Interviewer: The target is head decoration protein from Bacillales.

Target sequence: MNLVSNVSEFKYDSLIANVSFPIQTAAIALASGNGLLVRGSVLGKTADNSIILVGGETTATAEFILAEDVDTGDTAGSTVNAIVYVSGAFNRNALVFDGTATANDCEEDLKKFGIYLKAVL

Starting binder: GYSVEEIVEILLEMMVFTIKNSDNIDFLKDFMNYLTNILQKAIDEFDDEDDRLKLLDFKLHVEIKFMKKMLELEEEKKHQ

Modelled complex:
């Protein structure tokens, strides 16, 4: 065991699309019981204000992008803290959805919150 | 000057050491701000857009890791 493994935790990816657009993070409470959600997942609020992955059977209005993997567990009925992006410019091809949803489906909702989707350069 | 890789290596080690060795939420917040301010100055000074994007990605990584630690400490206080 040594500190080298902790130093190598950071890897660059393609989620952040633009250096000039302000990016803001926040902590929010996600609905539990939806297993592992990965960085880049598009999250949204249901009618009951639960926050879940967008695109499944339950309708959720896109509002956030998950900043780091989070395990929401197997048991519904509670919440799990997660860190999300609440504004910024993101690569539309790096986003993750439930079901058959796409970036096109969510783009207008995300734009209302200051989240803009860009093509890969 | 330092390369992007050298900046990331040095600041990542400082972050990891601090997160492992402090449970003081106020100190963690101040140190997070210290590191992210260094990174913002570097982003502002570098000309290469790929380098600037890497620095931004790392700055956000630093913010995320400190926020995660502070949330964990806050949860521990609720259950005491």
């Amino acid at each position: 065991m040594n500190l080298v493994s902790n130093v190598s935790e950071f890897k660059y990816d393609s989620l952040i699309a633009n250096v000039s657009f302000p990016i803001q993070t926040a902590a929010i409470a996600l609905a539990s019981g939806n297993g592992l959600l990965v960085r880049g997942s598009v999250l949204g609020k249901t009618a009951d204000n639960s926050i879940i992955l967008v695109g499944g059977e339950t309708t959720a209005t896109a509002e956030f992008i998950l900043a780091e993997d989070v395990d929401t567990g197997d048991t519904a009925g509670s919440t799990v803290n997660a860190i999300v992006y609440v504004s910024g410019a993101f690569n539309r091809n790096a986003l993750v959805f439930d079901g058959t949803a796409t970036a096109n489906d969510c783009e207008e909702d995300l734009k209302k919150f200051g989240i803009y989707l860009k093509a890969v350069l | 000057g330092y390369s992007v890789e050298e900046i990331v290596e040095i600041l990542l080690e400082m972050m990891v050491f601090t997160i492992k060795n402090s449970d003081n939420i106020d100190f963690l917040k101040d140190f997070m701000n210290y590191l992210t301010n260094i990174l913002q100055k570097a982003i502002d000074e570098f000309d290469d857009e790929d380098d600037r994007l890497k620095l931004l990605d790392f700055k956000l990584h630093v913010e995320i890791k400190f926020m995660k630690k502070m949330l964990e400490l806050e949860e521990e206080k609720k259950h005491q």

Designer: All structures and outcomes here are computed predictions, untested by experiment.

Interviewer: The first round makes the binder replacement F58I. What happens?

Designer: The design is predicted to bind more tightly and becomes the running best. Both side chains, on helix 3, rest against target F10. Elsewhere, binder E5 reaches target M1, M15 meets target S8, and H61 hydrogen-bonds to the S8 backbone. The smaller isoleucine may let this target loop settle closer.

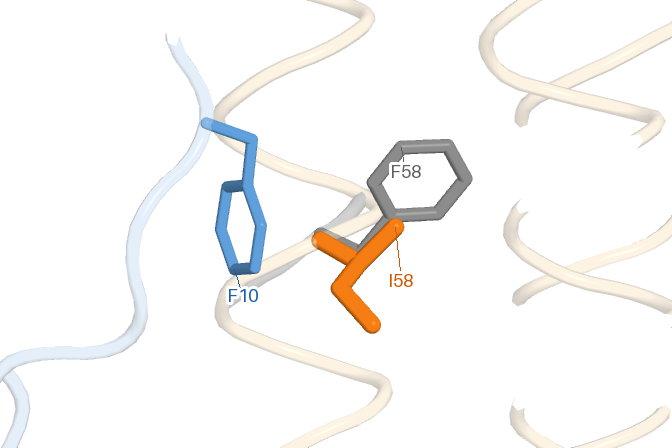
F58I beside target F10, with the old side chain gray, the new one orange and target residues blue. In every panel, a dashed line is a polar contact in that particular model; some don't hold up in repeat predictions, and the text doesn't count them.

Interviewer: What about E9Q, L53W and M67H together?

Designer: Predicted binding is far weaker, so they are dropped. Binder E9 only grazed target L3, but L53 lay against target residues I16 through V19, and M67 against T25, A26 and I83. The new design cannot be placed reliably. Tryptophan may crowd its site, or histidine may be too polar, but their effects cannot be separated.

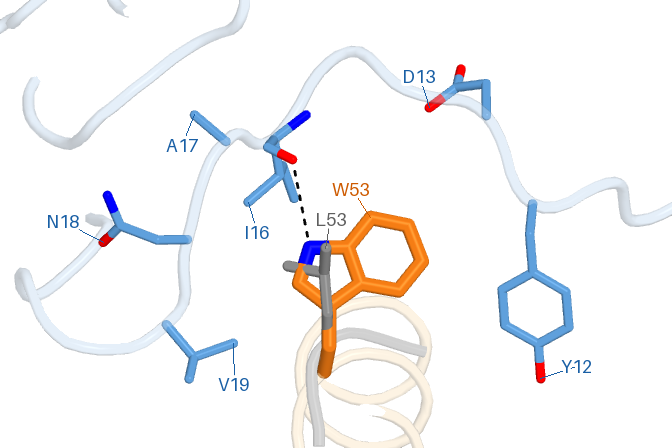
L53W with target I16, A17, N18 and V19.

Interviewer: And D57Q?

Designer: It is predicted to bind more tightly, and joins the running best. The aspartate formed a salt bridge with target R39 but sat near the negative D13. Glutamine keeps the F10 contact, adds Y12 and hydrogen-bonds to the D13 backbone. Relieving repulsion and gaining these contacts apparently outweighs losing the bridge.

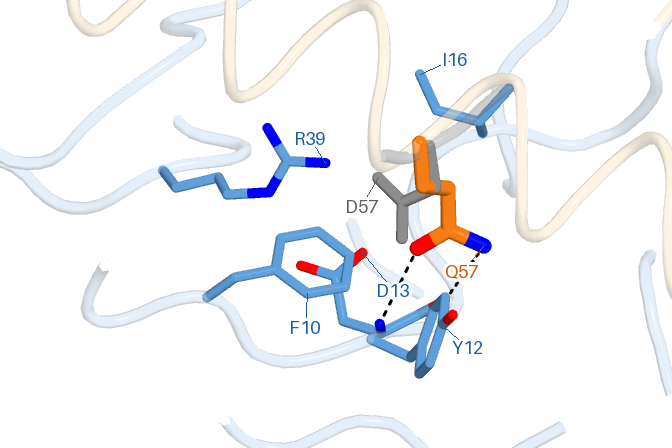
D57Q with target F10, Y12, D13 and R39.

Interviewer: How do L53H, L60A and K65L fare?

Designer: This design is expected to bind far more weakly and is discarded. Histidine trades the leucine's contacts with target I16, N18 and V19 for a hydrogen bond to the I16 backbone. A60 loses target I23 and only brushes I16 and Y85, while L65 gives up the salt bridge to target E68. Lost hydrophobic packing is a plausible cause, though no replacement is tested alone.

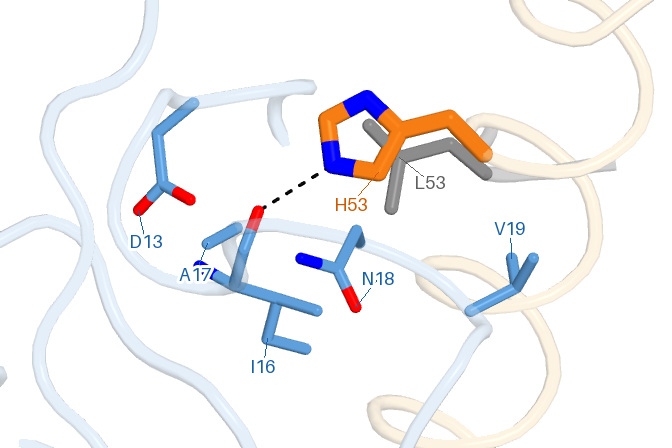
L53H with target I16, N18 and V19.

Interviewer: What does N24S do?

Designer: Predicted binding is about the same, and the running best stands. Neither side chain in this binder loop makes lasting contact with the target.

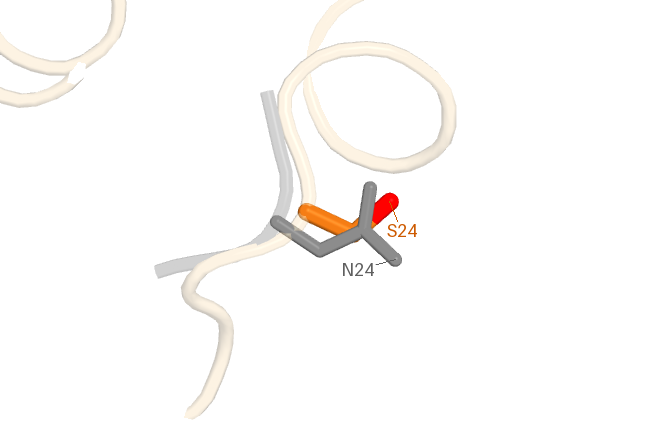
N24S, with no target residue near enough to draw.

Interviewer: And H61F, on helix 3?

Designer: There is no clear change in predicted binding, so histidine stays. Phenylalanine still touches target F10 but loses the hydrogen bond to the S8 backbone. On helix 1, binder L12 gains target V7, while V8 and V16 lose contacts. That hydrogen bond seems dispensable.

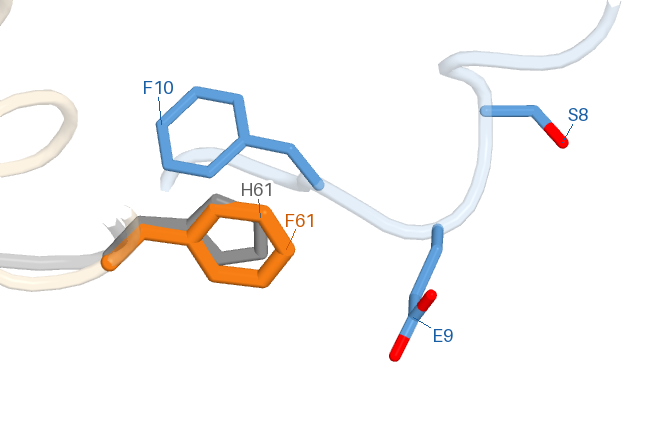
H61F with target S8, E9 and F10.

Interviewer: What comes of E72D?

Designer: It is predicted to bind about as tightly and is not kept. Neither acidic side chain engages the target consistently in this design.

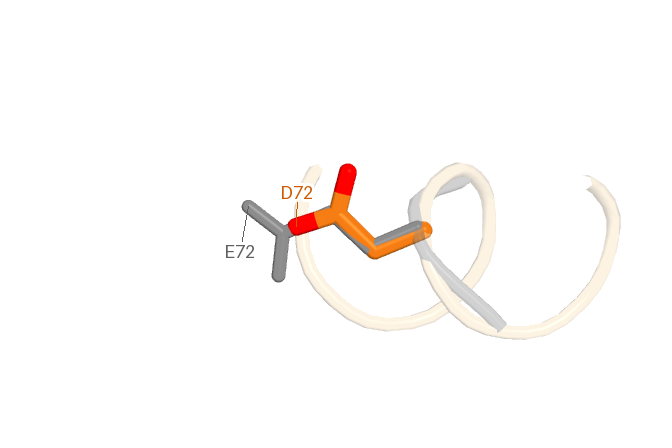
E72D, with no target residue within drawing range.

Interviewer: Suppose I58F, H61W and M67K come together?

Designer: Predicted binding stays level, leaving the running best in place. F58 keeps target F10 but loses Y12, and W61 keeps F10 without the S8 hydrogen bond. K67 exchanges methionine's packing against target T25, A26 and I83 for hydrogen bonds to T25, including its backbone. Gains may be masking losses, since isoleucine earlier beat phenylalanine at 58.

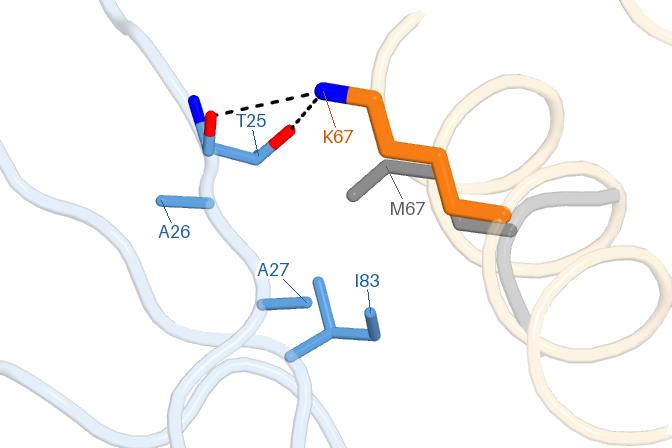
M67K with target T25, A26, A27 and I83.

Interviewer: What about H61Y alone?

Designer: Expected binding hardly differs, and it is set aside. Tyrosine also loses the S8 hydrogen bond while staying against target F10. Every ring tried here keeps that contact, which may be what matters.

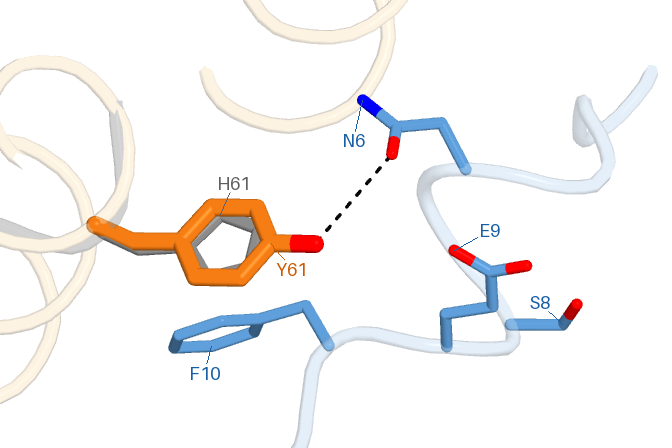
H61Y with target N6, S8, E9 and F10.

Interviewer: And V8Y, on helix 1?

Designer: The design is predicted to bind much as before, so valine remains. Valine touched target L3, whereas tyrosine reaches F10, as binder L12 now does too. More contact around F10 brings no evident benefit here.

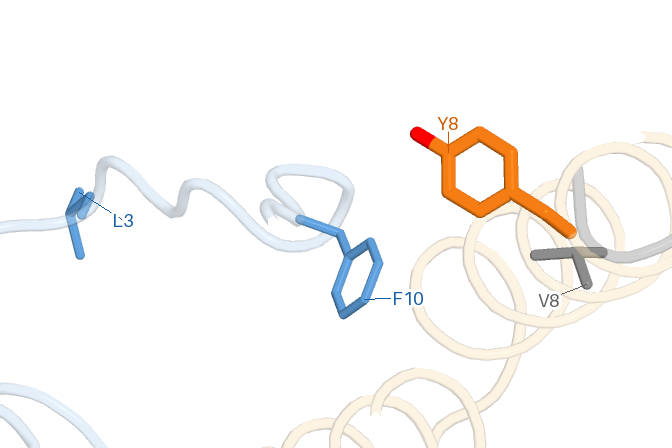
V8Y with target L3 and F10.

Interviewer: How does the combination of I64A, L71V and E72D do?

Designer: It is predicted to bind more tightly, and all three are carried forward. A64 keeps target E68 and I83 but leaves A67, V71 keeps A27 and N81, and D72 now hydrogen-bonds to N81. Binder H61 switches its hydrogen bond from target S8 to E68. Binder K68 bonds to the N81 backbone, while E75 loses its bond to N81.

Smaller side chains may let helix 3 sit closer to the target's strands. E72D alone made no difference, so the gain probably needs one or both of its companions.

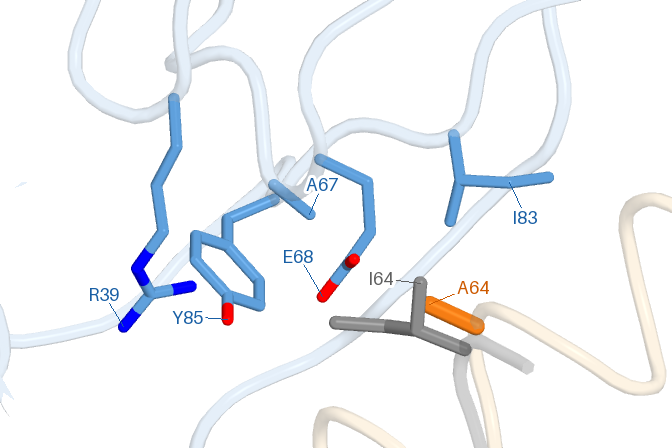
I64A with target A67, E68 and I83.

Interviewer: What follows from E5L, E9F and Q57D?

Designer: The prediction is much weaker binding, and none is kept. Neither new helix 1 residue holds onto the target. D57 regains the salt bridge to target R39, but loses F10 and the D13 backbone bond, and again puts negative charge near D13. The binder shifts, taking I58 off F10 and A64 off target E68 and I83. This fits the earlier preference for glutamine, although the other replacements may contribute.

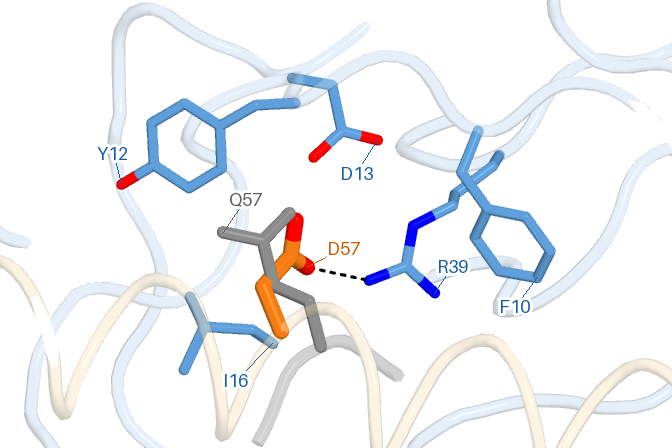
Q57D with target F10, Y12, D13 and R39.

Interviewer: And V4N, E5Q and V16R?

Designer: Modelled binding is essentially unchanged, as is the running best. N4 loses a faint contact with target Y12, and position 5 remains unengaged. R16 replaces valine's packing against target V7 and S8 with a hydrogen bond to the V7 backbone, possibly an even trade.

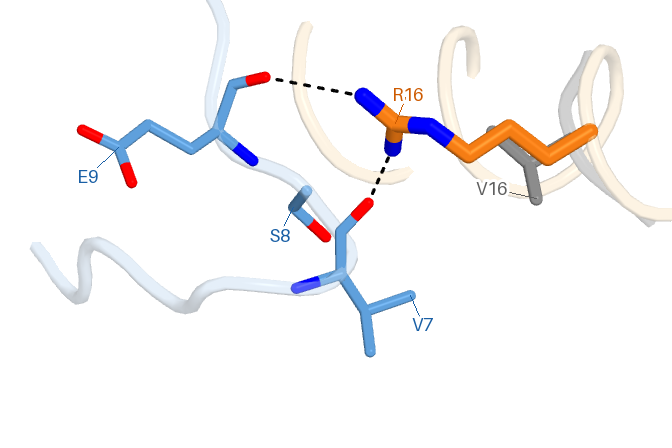
V16R with target V7, S8 and E9.

Interviewer: What does L12N change?

Designer: Little in predicted binding, so it is not adopted. Leucine rested against target S8, while asparagine only skims S8 and F10. Binder V8 picks up F10, and I58 loses target Y12. This helix 1 contact appears secondary.

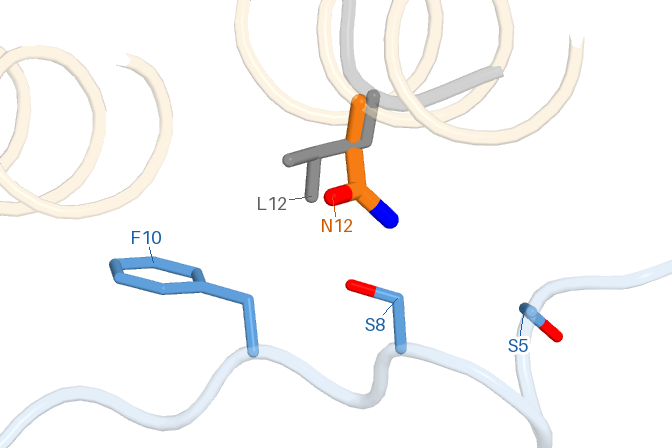
L12N with target S5, S8 and F10.

Interviewer: And Y2L?

Designer: It is expected to bind about equally, and tyrosine stays. This binder loop position has no persistent target contact either way. Binder E13 loses target V7 without apparent cost.

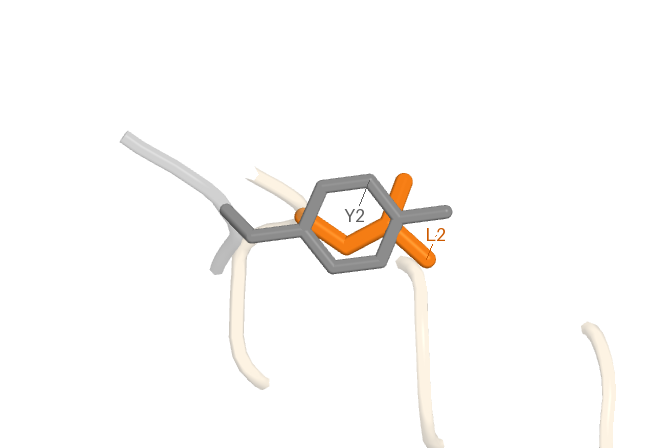
Y2L, with no target residue close enough to show.

Interviewer: What happens with L56D, Q57V and E75A?

Designer: The design is predicted to bind far more weakly and is dropped. D56 still touches target V19, putting a charge against a hydrophobic side chain. V57 keeps Y12 and gains I16, but loses F10 and the D13 backbone bond. A75 loses a marginal contact with N81. The binder moves, pulling R52 from target V19, L60 from Y85 and A64 from I83, and a new salt bridge from binder K20 to target E9 does not compensate. The replacements at 56 and 57 are the likelier causes, though neither is isolated.

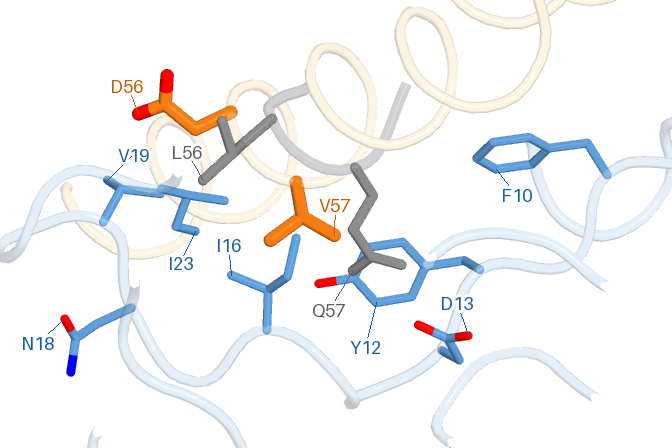
Q57V and L56D with target F10, Y12, D13, I16 and V19.

Interviewer: How does N24S fare on the current running best?

Designer: Predicted binding again holds steady, and asparagine stays. Neither loop side chain has a stable partner on the target.

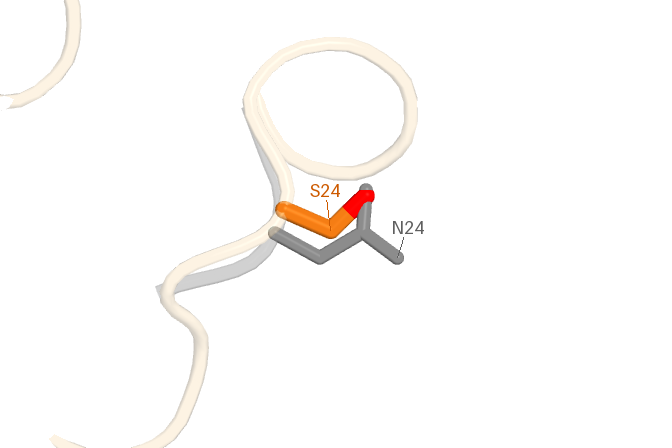
N24S, with no target residue in drawing range.

Interviewer: Which design is best overall?

Designer: The one carrying D57Q, F58I, I64A, L71V and E72D, which is predicted to bind far more tightly than the start.

Final binder: GYSVEEIVEILLEMMVFTIKNSDNIDFLKDFMNYLTNILQKAIDEFDDEDDRLKLLQIKLHVEAKFMKKMVDLEEEKKHQ

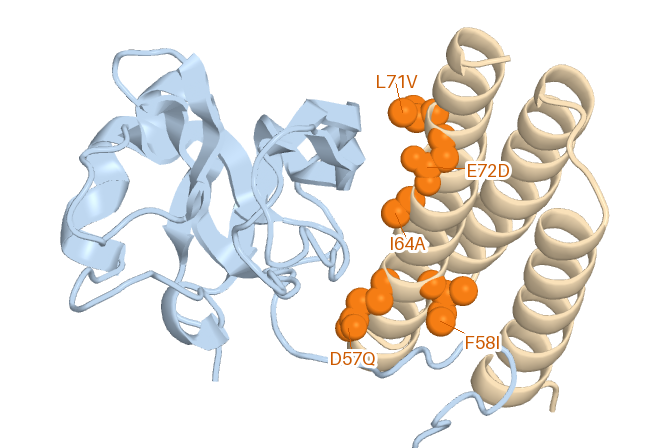
The whole final complex, with the target pale blue, the binder pale orange and side chains that differ from the start as orange spheres.

Interviewer: What does this target want from a binder?

Designer: The predictions favor an interface carried by helix 3. Leucines at binder 53, 56 and 60 cover the hydrophobic patch of target I16, V19, I23 and Y85. Position 57 suits neutral glutamine, which bonds to the target's D13 backbone. Beside target F10, isoleucine is preferred at 58, and several rings serve at 61.

Along the target's strands, the predictions favor small A64 and V71 together with D72, with binder K68 and D72 hydrogen-bonding to target N81. M67 covers target T25 and A26, though lysine is tolerated there in one combination. Helix 1 appears more forgiving, and the loop replacements tried matter little.

They disfavor negative charge at binder 57, near target D13. Making the leucines bulkier, much smaller or polar also looks risky, although that evidence comes only from combined replacements.